# Substitutions in a minibinder against a MoaD/ThiS family protein

The site on this MoaD/ThiS family protein, from unclassified Spirochaetota, posed a problem of mixed chemistry. Aromatic and aliphatic side chains on its strands lay beside loops bearing charges and hydrogen-bonding groups, so a binder had to cover nonpolar surface without stranding polar atoms. All structures and binding effects described here were computed, not measured in a laboratory.

Target sequence: MRMNISVRIKFFSGIDKELKLNNYNPTTGITMDIPSGKRLKWTLKTAGMKTFSNYAFFRNGERIGLWAKLRDGDEVSCLKPSGGG

Starting 92-residue binder: MEALIKGFLGSPNSDRKKSFLEFARRMFKRLGKSEESFEKFAKELVKLYKKYKKNSSRKEIFKEYRKLVKKFLGKKSIPYKFSGSLFGDVFN

Modelled complex:
């Protein structure tokens, strides 16, 4: 079992600005080394997110929930439903 | 890399356009589609962006964008289902 894993979170549709993530780079996303076995919600909170309810999360084309365990090399995409469009 | 794509990636918000293209490439790979198919999609997307910049209405461009995404990735794909919110990453 590895102690840490590397994961990446990417935000689309200006979600980073809604969350006031001032250092966000869309090219790289937020790259994190986290303890093995951590779930998506813990990881998002550690990245600075305070609210989750209006977003959908995807890994490898699959919708995942906040309690999904992350794996080394995972890239999670944060999208929001088409609202106001 | 064609001059067409260079112009698109050199325009304002290039980082978000790159992020969108990387997301789309991943979706092509997961659907078992070739790199050539992704490149064709990317070229058509850039042509649509240039059409938008030359005074086409945003509403009309959005319809064309959705048709393009549906053509290459299908109506059940994540980029199509979330097309309304993803549109702004490409067409600002």
């Amino acid at each position: 079992m590895r102690m840490n894993i590397s994961v990446r979170i990417k935000f689309f549709s200006g979600i980073d600005k809604e969350l006031k993530l001032n250092n966000y780079n869309p090219t790289t996303g937020i790259t994190m080394d986290i303890p093995s076995g951590k779930r998506l919600k813990w990881t998002l909170k550690t990245a600075g997110m305070k609210t989750f309810s209006n977003y959908a999360f995807f890994r490898n084309g699959e919708r995942i929930g906040l309690w999904a365990k992350l794996r080394d090399g995972d890239e999670v995409s944060c999208l929001k439903p088409s609202g106001g469009g | 890399m064609e001059a067409l794509i260079k112009g698109f990636l050199g325009s304002p918000n290039s980082d978000r356009k790159k992020s969108f293209l990387e997301f789309a490439r991943r979706m092509f790979k997961r659907l078992g589609k070739s790199e050539e198919s992704f490149e064709k999609f990317a070229k058509e997307l850039v042509k649509l962006y240039k059409k938008y910049k030359k005074n086409s209405s945003r509403k009309e461009i959005f319809k064309e964008y959705r048709k393009l995404v549906k053509k290459f990735l299908g109506k059940k794909s994540i980029p199509y289902k979330f097309s309304g919110s993803l549109f702004g990453d490409v067409f600002n």

The binder met the site with helices 2 and 5. Each design was made from the running best and compared with it. Residues belong to the binder unless labelled as the target's.

## 1. Helix 2

R16→H + S19→M + F20→N + R26→N sharply lowered predicted affinity, leaving no reliable binding pose. R16 and R26 had formed salt bridges with target D16 and E75, S19 had hydrogen-bonded to the backbone of target P26, and F20 had grazed target F12. Lost charge pairing and added bulk at position 19 were both possible causes.

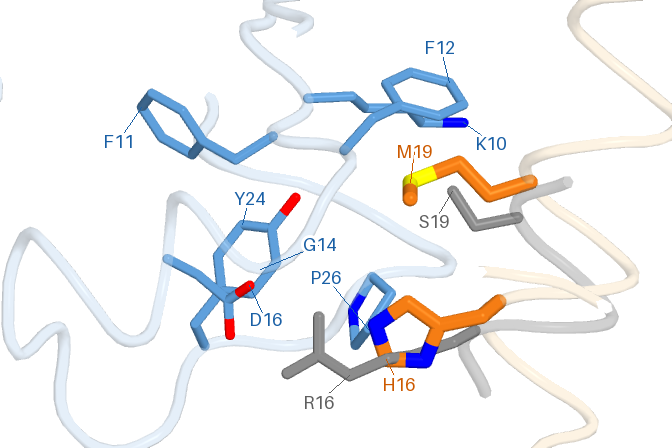
S19→M and R16→H near target F12, D16 and P26, with old side chains gray, new ones orange and target residues blue. Only one of the repeated predictions is pictured each time, with dashes for its possible hydrogen bonds; the text follows the consensus of the predictions, so the two can differ.

## 2. Helix 5

I78→F + K81→L + L86→R was predicted to be severely damaging, and no dependable pose emerged. I78 had rested on target F58 and G61, while K81 was peripheral. L86 had packed against target F12 and L79, a nonpolar surface probably ill suited to arginine's charge.

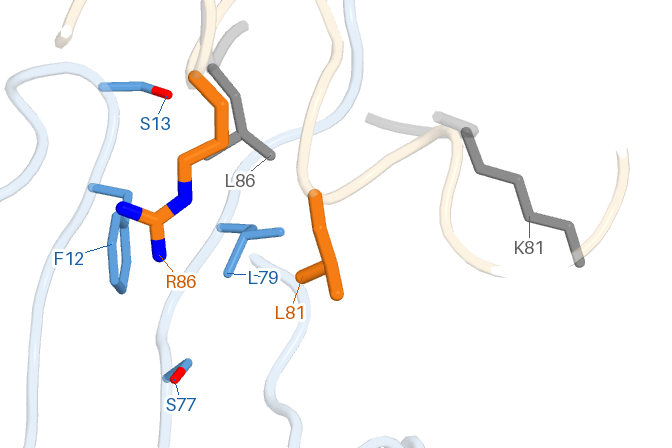
L86→R and K81→L, overlaid on the earlier pose near target F12, S13 and L79.

## 3. Positions 23 and 30

With F23→Y + R30→Q, predicted affinity fell steeply and the binder's placement became uncertain. F23 had lain against target F12, S77 and L79, where a hydroxyl might be costly to bury. The shorter glutamine may also have missed R30's hydrogen bond to the backbone of target N60.

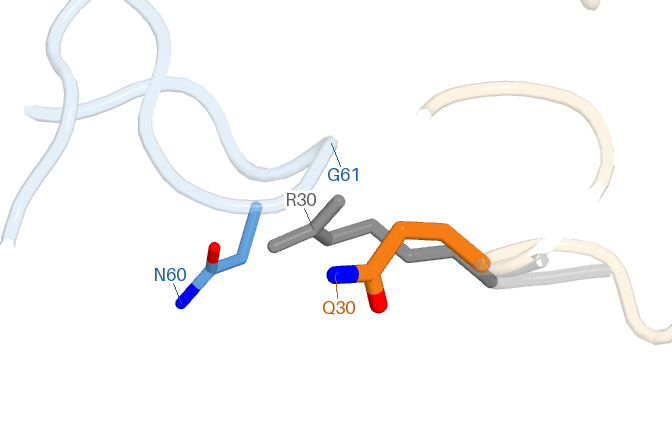
R30→Q, overlaid on the earlier pose near target N60 and G61.

## 4. The start of helix 2

N13→G + D15→P + S19→A was predicted to boost binding and became the running best. P15 kept aspartate's packing on target P26 and hydrogen-bonded to target T27 through its backbone. A19 gave up serine's hydrogen bond but packed against target F12 as well as P26. Position 13 made no stable contact. A methyl group plausibly suited those rings, and proline often suits a helix's first turn, but neither effect was isolated.

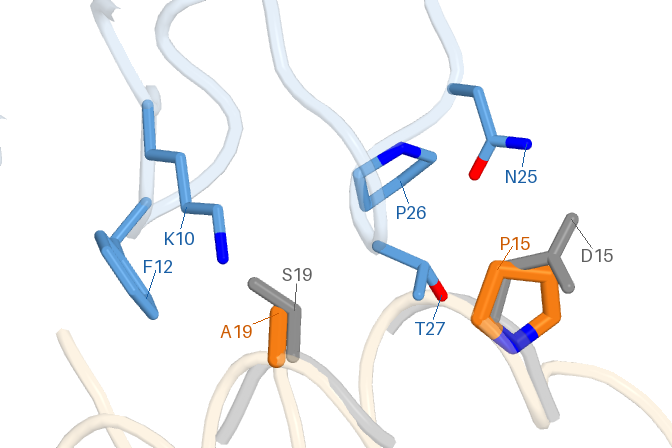
S19→A and D15→P beside target F12, P26 and T27.

## 5. Positions 13, 15, 76 and 83

G13→N + P15→N + K76→N + S83→A left predicted affinity about level and was not retained. N15 added hydrogen bonds to target N25 and T27, A83 preserved a backbone bond to target S82, and positions 13 and 76 made no stable contacts. R26 lost its packing on target E75. The extra hydrogen bonds brought no net benefit, perhaps because they only replaced bonds to water.

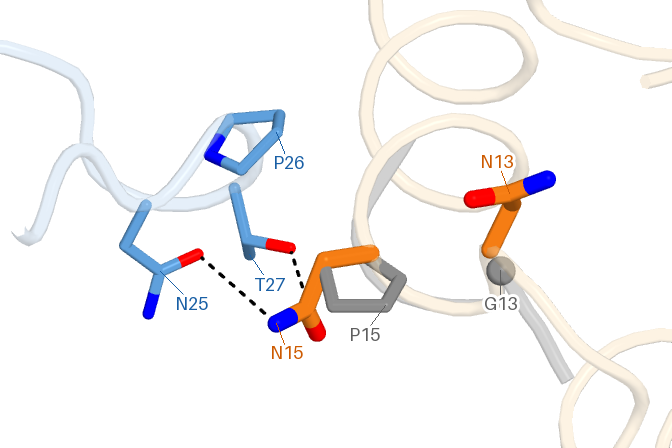
P15→N and G13→N, with target N25, P26 and T27.

## 6. The C-terminal end

L86→F + D89→F + N92→D was predicted to diminish binding greatly, with no credible pose. The larger ring at position 86 may have crowded target F12 and L79, and phenylalanine could not reproduce D89's hydrogen bond to the backbone of target S13. N92 had made no lasting contact.

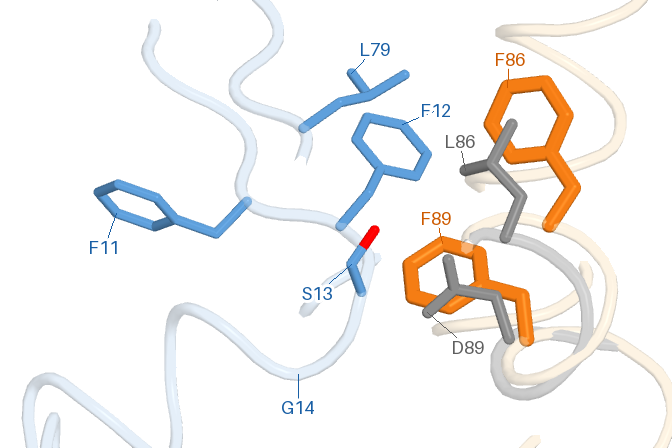
D89→F and L86→F, overlaid on the earlier pose near target F12, S13 and L79.

## 7. Helices 3 and 4

E36→K + K70→E was predicted to be tolerated, without improving on the running best. Neither position engaged the target before or after its charge was reversed.

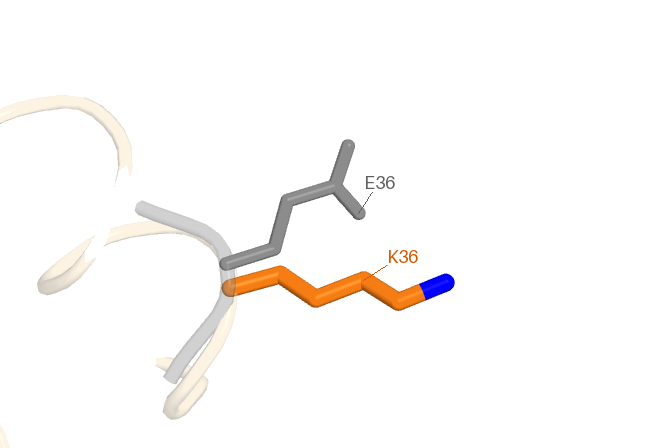
E36→K, with no target residue close enough to draw.

## 8. Positions 3 and 88

Under A3→P + G88→V, predicted affinity rose, and both substitutions were carried forward. Neither position held a stable target contact, although D89 gained a hydrogen bond to target S13 while S85 lost one. The contacts did not clearly explain the gain.

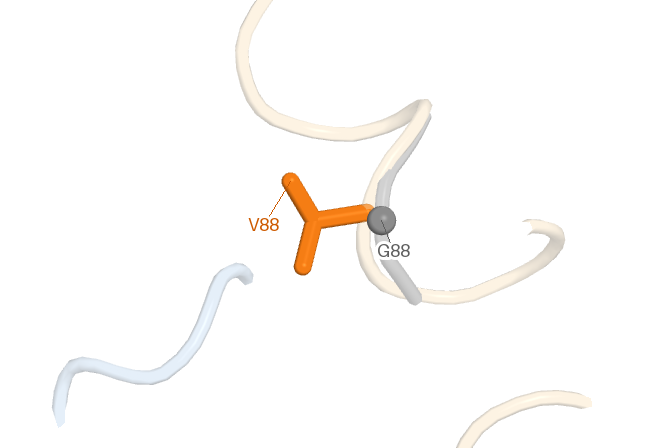
G88→V, with no target residue in drawing range.

## 9. Along helix 2

K18→D + A19→R + E22→I + R30→K caused a large fall in predicted affinity and yielded no trustworthy pose. K18 had touched target T27, while E22 and R30 had formed salt bridges with target K10 and E62. Arginine may have been too large for A19's place against target F12 and P26, but the other substitutions clouded that inference.

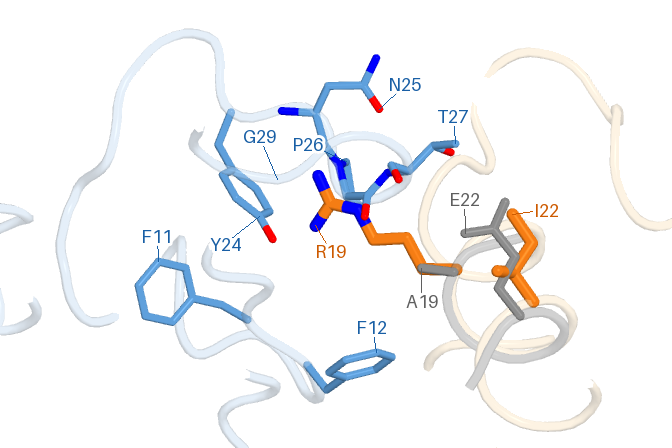
A19→R and E22→I, overlaid on the earlier pose near target F12, P26 and T27.

## 10. Both contact helices

F23→Y + R30→E + F82→V + L86→M was predicted to be highly damaging, and the pose was unresolved. Valine probably could not span F82's footprint on target A56, F58, L79, K80 and P81. Glutamate put a like charge where R30 had paired with target E62, and both side chains bridging target F12 and L79 were altered.

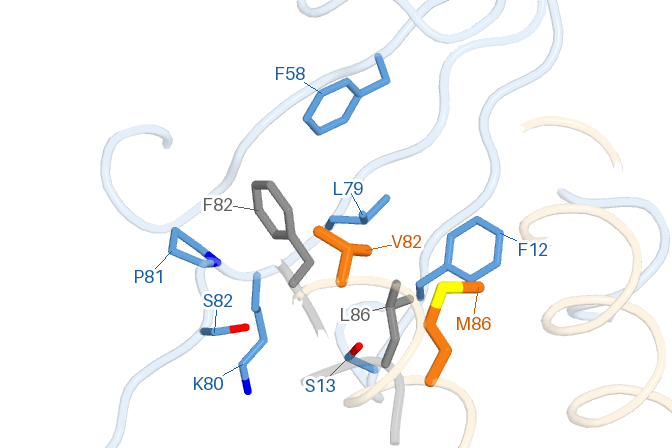
F82→V and L86→M, overlaid on the earlier pose near target F12, F58, L79 and P81.

## 11. Positions 66 and 81

R66→K + K81→Q was predicted to diminish binding. Position 66 stayed clear of the target, and Q81 kept lysine's backbone hydrogen bond to target S82. V88 gained packing on target S13 while D89 lost a hydrogen bond to it, hinting at an indirect effect.

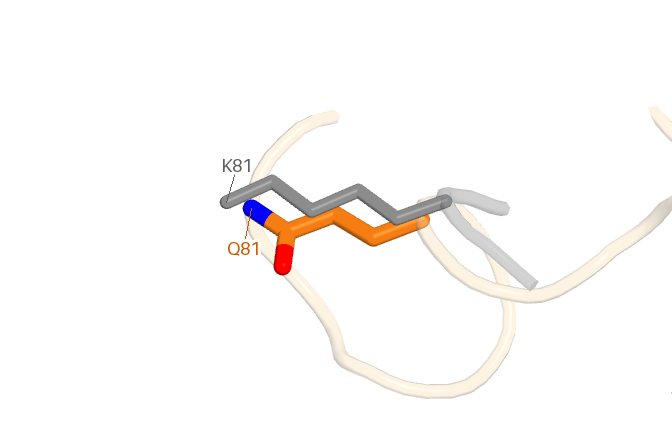
K81→Q, with no target residue near enough to show.

## 12. Positions 4, 22, 26 and 92

L4→V + E22→D + R26→I + N92→D was predicted to be advantageous and became the running best. The shorter D22 only brushed target K10, losing that salt bridge, and I26 exchanged arginine's bridge with target E75 for packing on target N60. Positions 4 and 92 made no stable contacts. These bridges were thus dispensable in this combination, possibly because exposed ion pairs gain little over solvation.

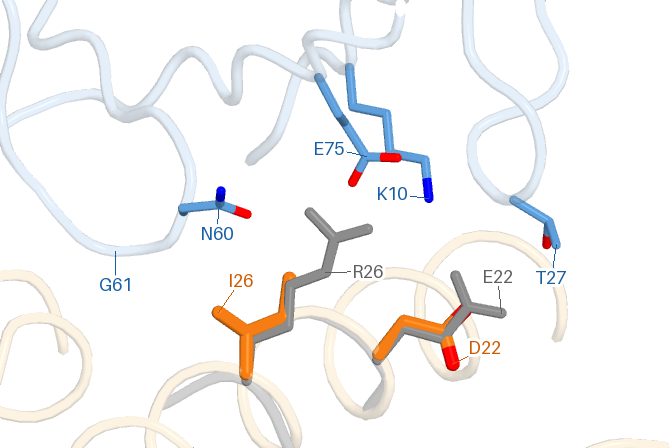
R26→I and E22→D, with target K10, N60 and E75.

## 13. Positions 15, 78, 82 and 89

After P15→V + I78→M + F82→M + D89→S, predicted affinity dropped sharply and no pose was well defined. P15 had sat on target P26, I78 and F82 had covered target F58, and D89 had hydrogen-bonded to target S13. Flexible methionines may have covered the strand less well, although any of the substitutions could have contributed.

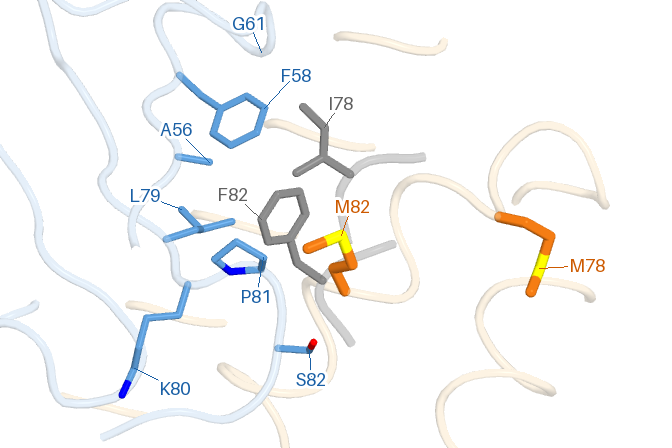
F82→M and I78→M, overlaid on the earlier pose near target F58, G61 and L79.

## 14. Positions 19, 78 and 86

A19→S + I78→V + L86→R was predicted to weaken binding drastically, leaving the pose undetermined. S19 restored the starting residue, and valine only trimmed the side chain facing target F58. As in design 2, arginine against target F12 and L79 was the likeliest cause.

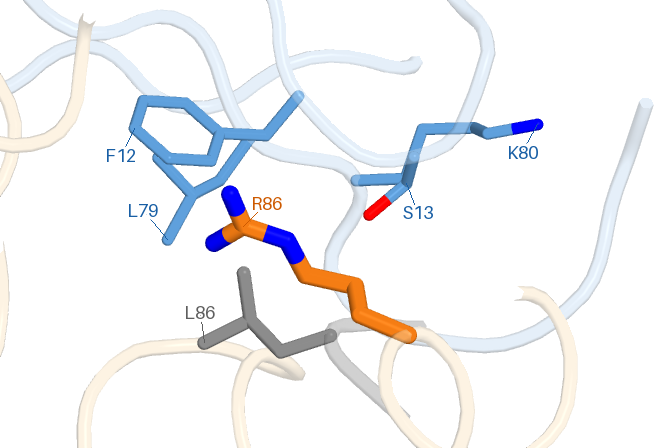
L86→R, overlaid on the earlier pose near target F12, S13 and L79.

## 15. Positions 18, 22, 26 and 78

K18→Y + D22→N + I26→V + I78→T was predicted to be roughly neutral and was not kept. Y18 and V26 preserved packing on target T27 and N60, while N22 lost touch with target K10. T78 left target G61 but still met target F58, which F23 and M27 now also reached, perhaps compensating. P15, R30 and D89 lost hydrogen bonds, whereas S85 gained one.

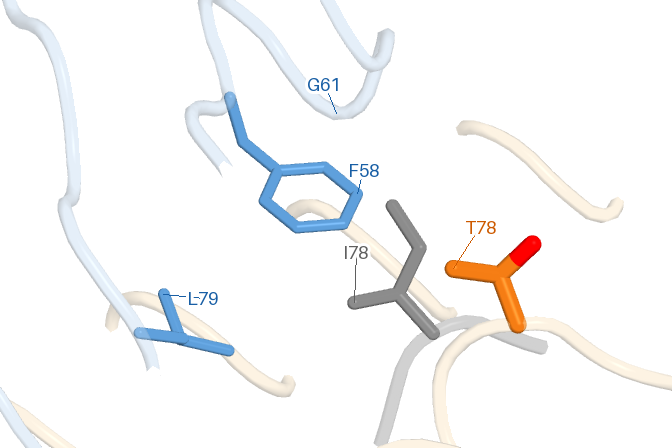
I78→T beside target F58, G61 and L79.

## 16. Positions 40, 56 and 79

K40→E + S56→A + P79→L made little difference to predicted affinity, so the running best stood. None of these positions, old or new, made persistent contact with the target.

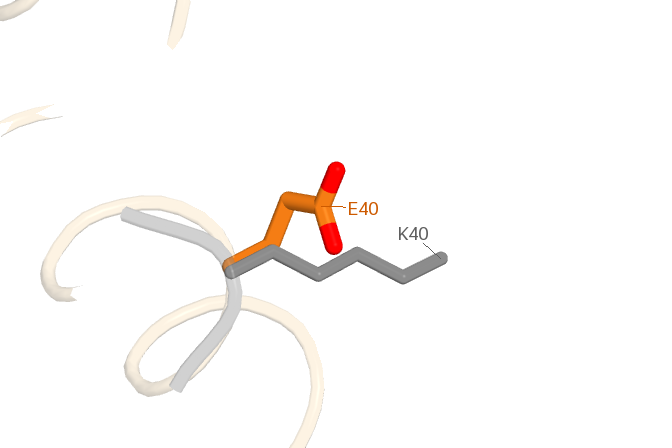
K40→E, with no target residue close enough to appear.

## 17. Positions 15, 27 and 83

P15→E + M27→L + S83→A lowered predicted affinity. E15 retained proline's contacts with target P26 and T27, L27 still lay on target G61, and A83 grazed target S82. R30 lost its hydrogen bond to the backbone of target N60, but design 15 had tolerated that loss, so the cause remained unclear.

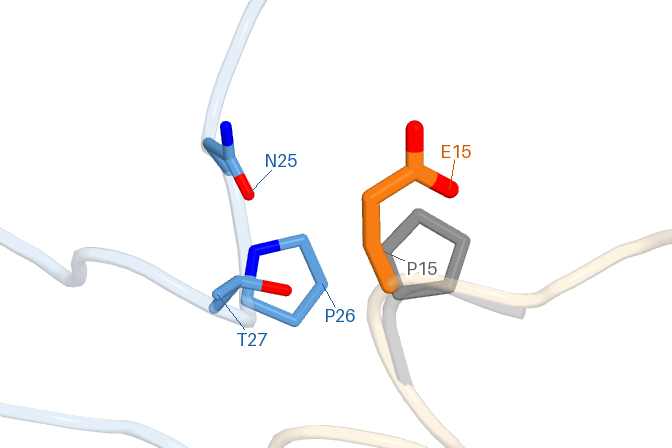
P15→E beside target N25, P26 and T27.

## 18. Positions 23 and 82

F23→Y + F82→M was predicted to be strongly damaging. Y23 kept target F12 and S77 but lost L79, while M82 kept target F58, L79 and P81 but lost A56 and K80. The reduced packing suggested that phenylalanine fitted these surfaces better, though the two effects could not be separated.

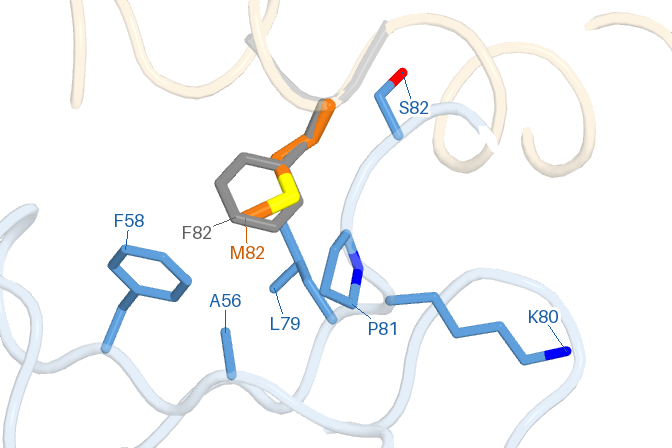
F82→M, with target A56, F58, L79, K80 and P81.

## 19. Positions 20 and 85

With F20→M + S85→Q, predicted affinity fell substantially. M20, like phenylalanine, only skimmed target F12. Q85 still packed on target K80 but lost the hydrogen bonds to that residue's backbone and to target S13. L86 lost its packing on target F12, and R30 and D89 lost hydrogen bonds. Glutamine's length may have displaced helix 5, though a change in the binder's own packing at position 20 was also possible.

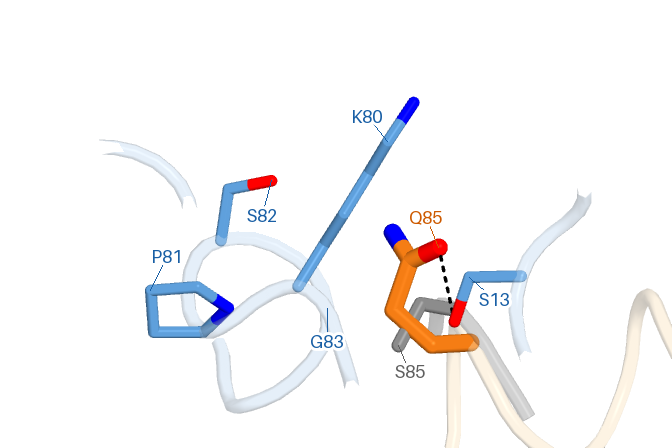
S85→Q beside target S13, K80 and P81.

## The resulting binder

Design 12 was the overall best, combining the substitutions of designs 4, 8 and 12. Its modelled interface was confident, and its predicted affinity was far above that of the start.

Final sequence: MEPVIKGFLGSPGSPRKKAFLDFARIMFKRLGKSEESFEKFAKELVKLYKKYKKNSSRKEIFKEYRKLVKKFLGKKSIPYKFSGSLFVDVFD

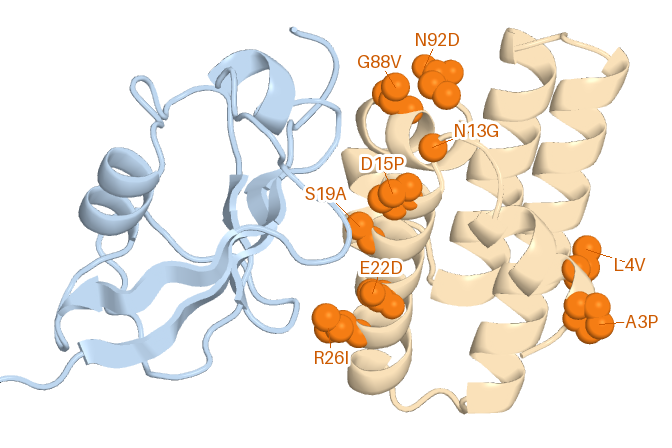
The final complex, with the target pale blue, the binder pale orange and side chains that differ from the start as orange spheres.

## What the predictions favored

The predictions favored a nonpolar center of F23, F82 and L86 over target F12, F58 and L79, with a small A19 against target F12 and P26. Around it, they favored a short S85 bonding to the backbone of target K80, D89 bonding to target S13, and R30 pairing with target E62. Positions 15, 18, 22, 26 and 78 accepted some alternatives, and salt bridges to target K10 and E75 were not required.

Since substitutions were always combined, individual preferences remained inferences. The changes to avoid were those accompanying large predicted losses: tyrosine at 23, a nonaromatic residue at 82, charge or extra bulk at 86, long side chains at 19 or 85, and replacement of R30 or D89.